Biochemist: What is the target, and where does the binder sit?

Structural biologist: It is bS6, a protein of the small ribosomal subunit, from Pseudomonadota. A helical minibinder of 75 residues lies against its beta sheet and neighbouring loops. All structures and effects on binding here are computed estimates, untested by experiment.

Biochemist: The target sequence is: MRHYEIVFLVHPDQSEQVPQMIERYRGMIESDGGHFHRLEDWGRRQLAYPIKKAHKAHYVLMNIECSSVALAELEDAFRFNDAVLRHLILARDEAVTSPSFLARDETDRRERSEETAEGEGEPDHSANEAVVTA

The starting binder is: SEEDERYAREFEAFLDAHPENKKTYEIYKKEAERQGLRGAIQQAYKRYIRAGKKPTPESMERLIKAFFVEILPPQ

Each round is compared with the incumbent, the best design so far. Tell me whether R62→E with A66→W leaves binding better or worse.

Structural biologist: Worse, by prediction. In the binder's fourth helix, R62 forms a salt bridge with target D105, and A66 rests against target Y59. The variant cannot be placed reliably, so either the reversed charge or the added bulk could be responsible.

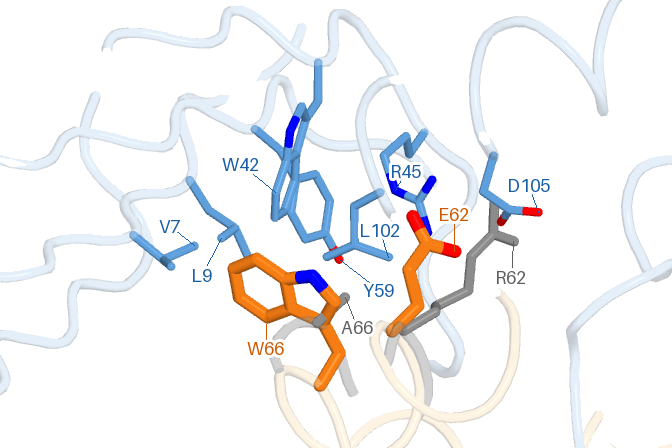
R62→E and A66→W overlaid on the earlier pose near target R45, Y59 and D105, with old side chains gray, new ones orange and target residues blue. These views use one predicted model apiece and draw its polar contacts as dashes; only those that persist from model to model count as bonds in the text.

Biochemist: If the variant with A66→V and P73→I were made, would it lose grip?

Structural biologist: Yes, its predicted grip loosens, and no dependable pose emerges. Branched valine suits a helix less well than alanine and may crowd target Y59. Binder P73 only grazes target R86, but its rigid ring may shape the binder's tail.

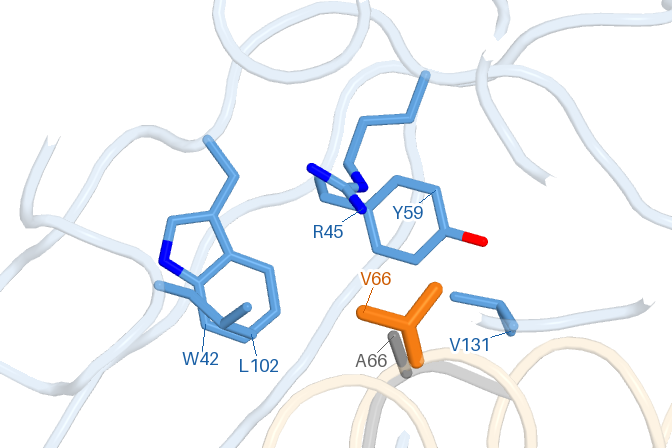
A66→V near target W42, R45 and Y59.

Biochemist: Does the variant with E70→K and P73→K bind more tightly than the incumbent?

Structural biologist: No, modelled binding is weaker. Binder E70 hydrogen-bonds to target Y59 and the backbone of target A48. Lysine cannot accept hydrogen bonds as a carboxylate does, which may matter, but the new pose is uncertain and the proline changes too.

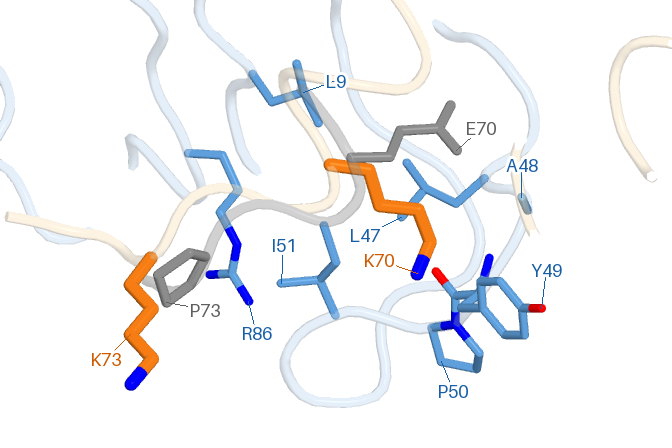
E70→K and P73→K near target L47, A48, Y49 and R86.

Biochemist: Before I put N21→L on the order sheet, does it hurt binding?

Structural biologist: No, it is predicted to help. In the binder's second helix, N21 hardly reaches target F101, whereas leucine packs against it, plausibly because a hydrocarbon suits that ring better than an amide. The pose shifts, giving binder T24 a hydrogen bond to target R92 and separating binder R62 from target D105. This becomes the incumbent.

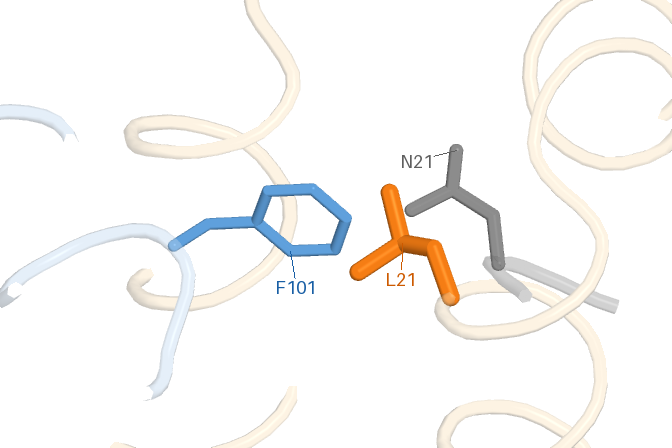
N21→L beside target F101.

Biochemist: Does the G39→L variant bind less or more avidly?

Structural biologist: Less avidly, in the model. Neither residue at this binder loop position holds a contact with the target, yet the pose moves and binder T24 loses its bond to target R92. The loop may need backbone angles that glycine adopts more easily.

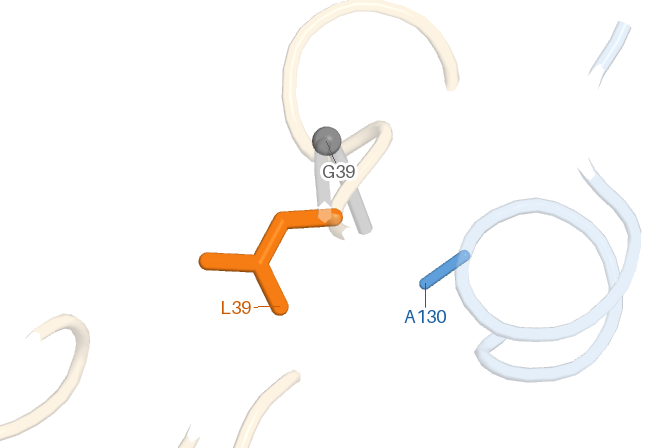
G39→L, with the old binder overlaid on the new pose and target A130 drawn.

Biochemist: Does the binder bind better with K54→P and I71→N?

Structural biologist: Yes, far better by prediction. Binder position 54, in a loop, has no stable target contact either way. At the end of the fourth helix, I71 lies against target Y49, which asparagine merely brushes. The binder resettles, bringing its Y28, R62 and V69 against target V7, W42 and H87, respectively. Proline may stiffen the loop, but the local contacts don't explain the gain, and neither substitution can be credited alone. Both enter the incumbent.

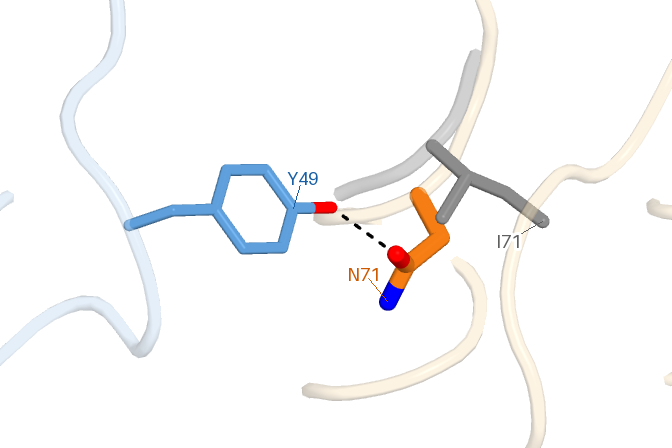
I71→N beside target Y49.

Biochemist: Tell me whether R47→E leaves binding better or worse.

Structural biologist: Worse, as computed. R47, in the binder's third helix, only skims target A48, and glutamate finds no lasting partner. The pose shifts, but these contacts offer no clear explanation.

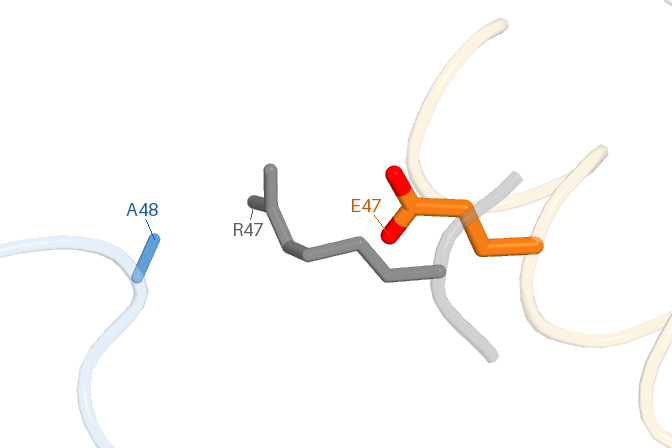
R47→E near target A48.

Biochemist: If the Q75→Y variant were made, would it lose grip?

Structural biologist: No, its expected grip stays about the same. The binder's terminal glutamine lightly touches target R79 and H87. Tyrosine lies along target V84 through H87 and hydrogen-bonds to H87. Perhaps the cost of ordering a mobile chain end cancels those gains. The incumbent keeps Q75.

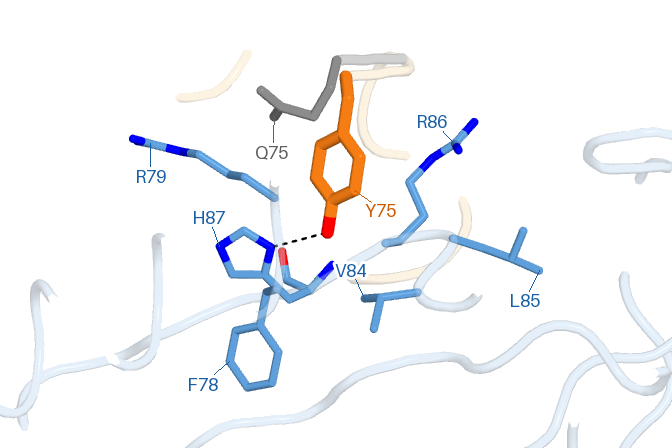
Q75→Y near target R79, V84, L85, R86 and H87.

Biochemist: Does the variant with Y28→A and Q75→E bind more tightly?

Structural biologist: No, predicted binding is far weaker, with no trustworthy pose. From the binder's second helix, Y28 hydrogen-bonds to target E5 and covers target V7, L88 and L90. Alanine has neither the hydroxyl nor the ring for that job. This is a likely cause, although the new charge on the binder's tail may contribute.

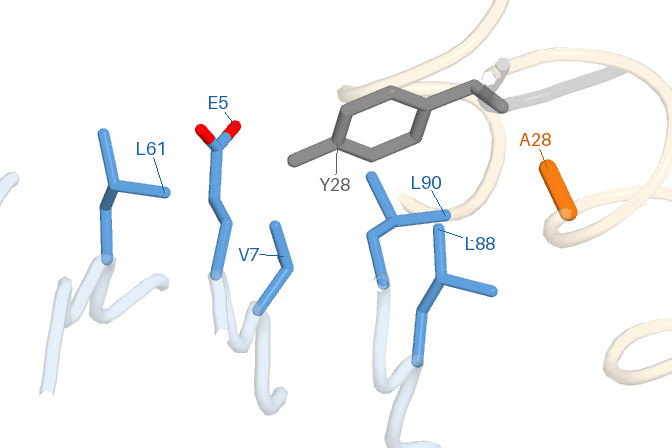
Y28→A near target E5, V7, L88 and L90.

Biochemist: Before I order T24→W with P73→W, does that pair hurt binding?

Structural biologist: Yes, modelled binding suffers greatly. In the incumbent, T24 on the second helix has no consistent partner, and P73 just reaches target R86. Two large rings might obstruct docking or distort the tail, but without a reliable pose that is conjecture.

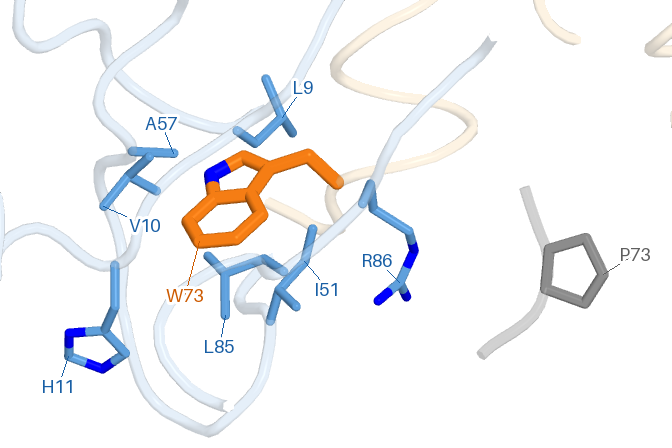
P73→W overlaid on the earlier pose near target L9, I51 and R86.

Biochemist: Does the variant with I27→L and F68→L bind less or more avidly?

Structural biologist: Less avidly, by prediction. On the binder's second helix, I27 meets target L90, and leucine also reaches target R92. On the fourth, L68 packs against target L88, which F68 only grazed. Other contacts form as the pose shifts, while binder Y28 leaves target V7. The contacts don't readily explain the decline.

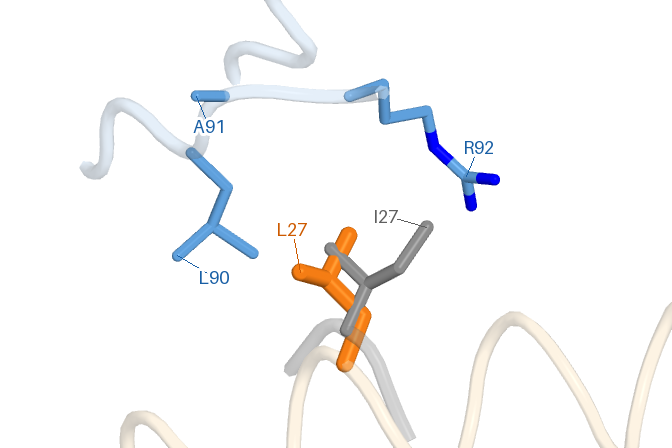
I27→L near target L90, A91 and R92, with the old binder overlaid on the new pose.

Biochemist: Does the binder bind better with F67→A and F68→V?

Structural biologist: Yes, better in the model. Both sit in the binder's fourth helix. Position 67 has no persistent target contact before or after, while V68 settles against target L88 where phenylalanine made a glancing touch. In the shifted pose, binder E61 gains a salt bridge with target R38, and binder T24 a hydrogen bond to target S100. Removing bulky rings may let the helix seat better. Reaching L88 seems insufficient by itself, since L68 does that too. Both substitutions join the incumbent.

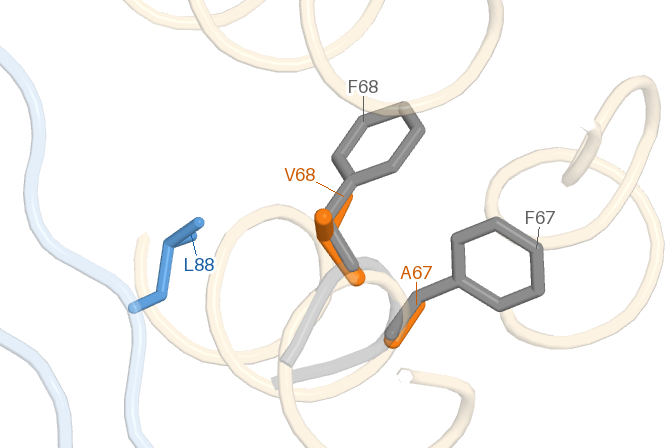
F67→A and F68→V with target L88.

Biochemist: Tell me whether P74→E leaves binding better or worse.

Structural biologist: Neither; predicted binding looks about equal. In the binder's tail, P74 leans on target R86, while glutamate only skirts target K52 and R86. Attraction to those positive charges may offset the lost packing. The incumbent stands.

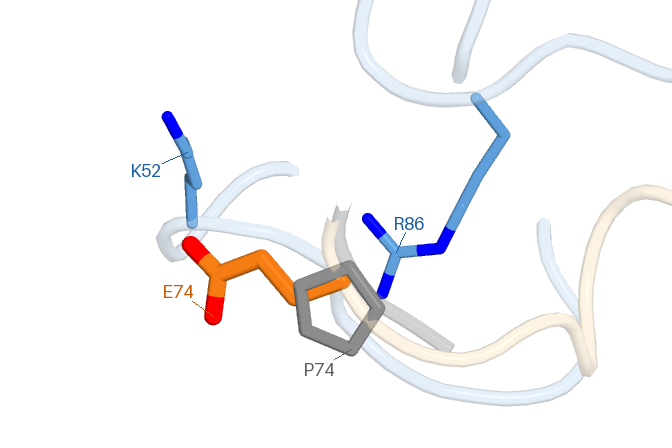
P74→E near target K52 and R86.

Biochemist: If the variant with E61→Q and R62→M were made, would it lose grip?

Structural biologist: Yes, its computed grip loosens. On the binder's fourth helix, E61 pairs with target R38, and R62 with target E40. The neutral replacements lose both salt bridges: Q61 scarcely touches target S100, while M62 keeps the packing against target W42 and also meets target R45. Lost charge pairing is a plausible cause, but this round cannot apportion it.

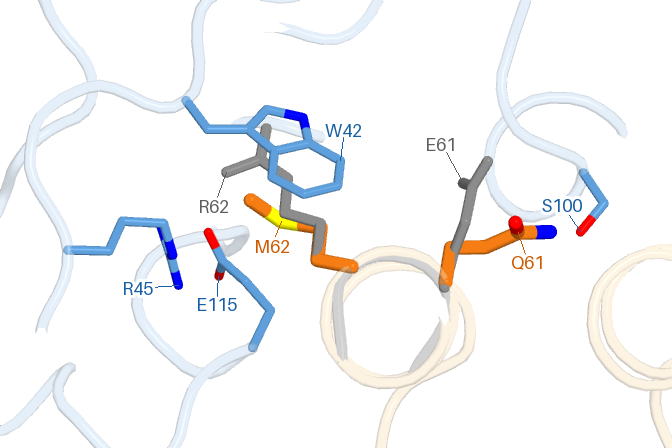
E61→Q and R62→M near target W42, R45 and S100, with the old binder overlaid on the new pose.

Biochemist: Does the variant with E61→Q alone bind more tightly than the incumbent?

Structural biologist: No, predicted binding is essentially unchanged. Glutamine gives up the contacts with target R38, P99 and S100, and the pose adjusts. That salt bridge therefore looks dispensable, which points to R62→M, alone or in combination, as the trouble in the previous round. The incumbent keeps E61.

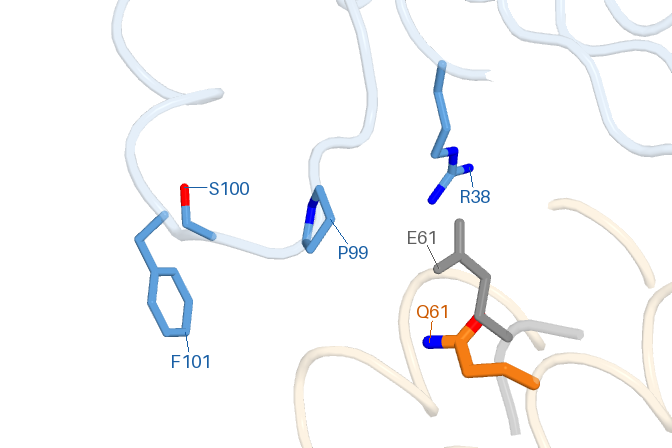
E61→Q near target R38, P99, S100 and F101.

Biochemist: Before I order N71→F with Q75→I, does that pair hurt binding?

Structural biologist: Yes, binding is predicted to suffer badly. Binder F71 packs against target A48 and Y49, where asparagine hardly engages. In the current incumbent, however, Q75 hydrogen-bonds to target H87 and the backbones of target F78 and V84. Isoleucine lies against target R79 and H87 but cannot supply those bonds. The pose also shifts, breaking the salt bridge from binder R62 to target E40. The lost polar contacts may outweigh the added packing, though neither substitution is tested alone.

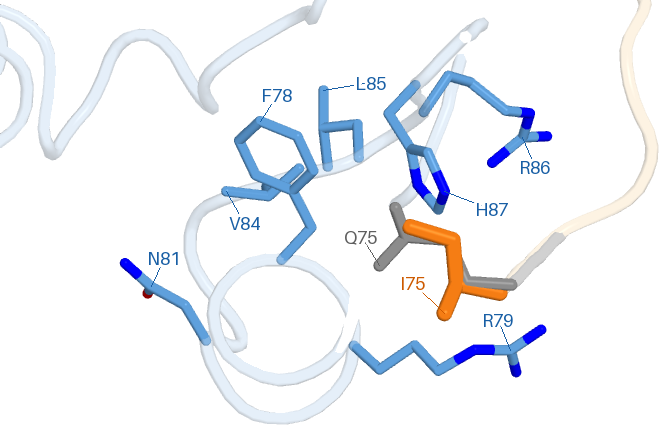
Q75→I near target F78, R79, V84 and H87.

Biochemist: Which design is best overall?

Structural biologist: The incumbent carrying N21→L, K54→P, F67→A, F68→V and I71→N. It is predicted to bind far better than the start, and its interface is modelled with confidence.

Its sequence is: SEEDERYAREFEAFLDAHPELKKTYEIYKKEAERQGLRGAIQQAYKRYIRAGKPPTPESMERLIKAAVVENLPPQ

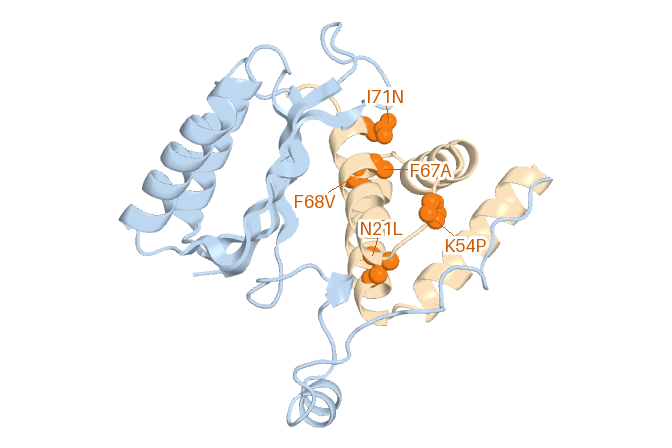
The whole final complex, with the target pale blue, the binder pale orange and side chains that differ from the start as orange spheres.

Biochemist: What does this target want from a binder?

Structural biologist: The predictions favor nonpolar cover for target V7, L9, L88 and L90, supplied by binder Y28, V68, V69 and L72. Polar partners surround that patch: binder Y28 and K65 engage target E5, binder E70 bonds to target Y59, and binder R62 pairs with target E40 while lying against target W42.

Within the binder, they favor leucine at 21, glycine at 39, arginine over glutamate at 47, P54 together with N71, and the smaller A67 and V68 together. Position 75 accepts glutamine or tyrosine, both able to hydrogen-bond, and positions 61 and 74 show some tolerance.

They disfavor enlarging A66, replacing P73, stripping the Y28 ring, removing the positive charge at 62 or the negative one at 70, and placing a large hydrophobic residue at 24 or 71, though each of those warnings rests on paired substitutions. Extra contacts alone are no assurance of better predicted binding.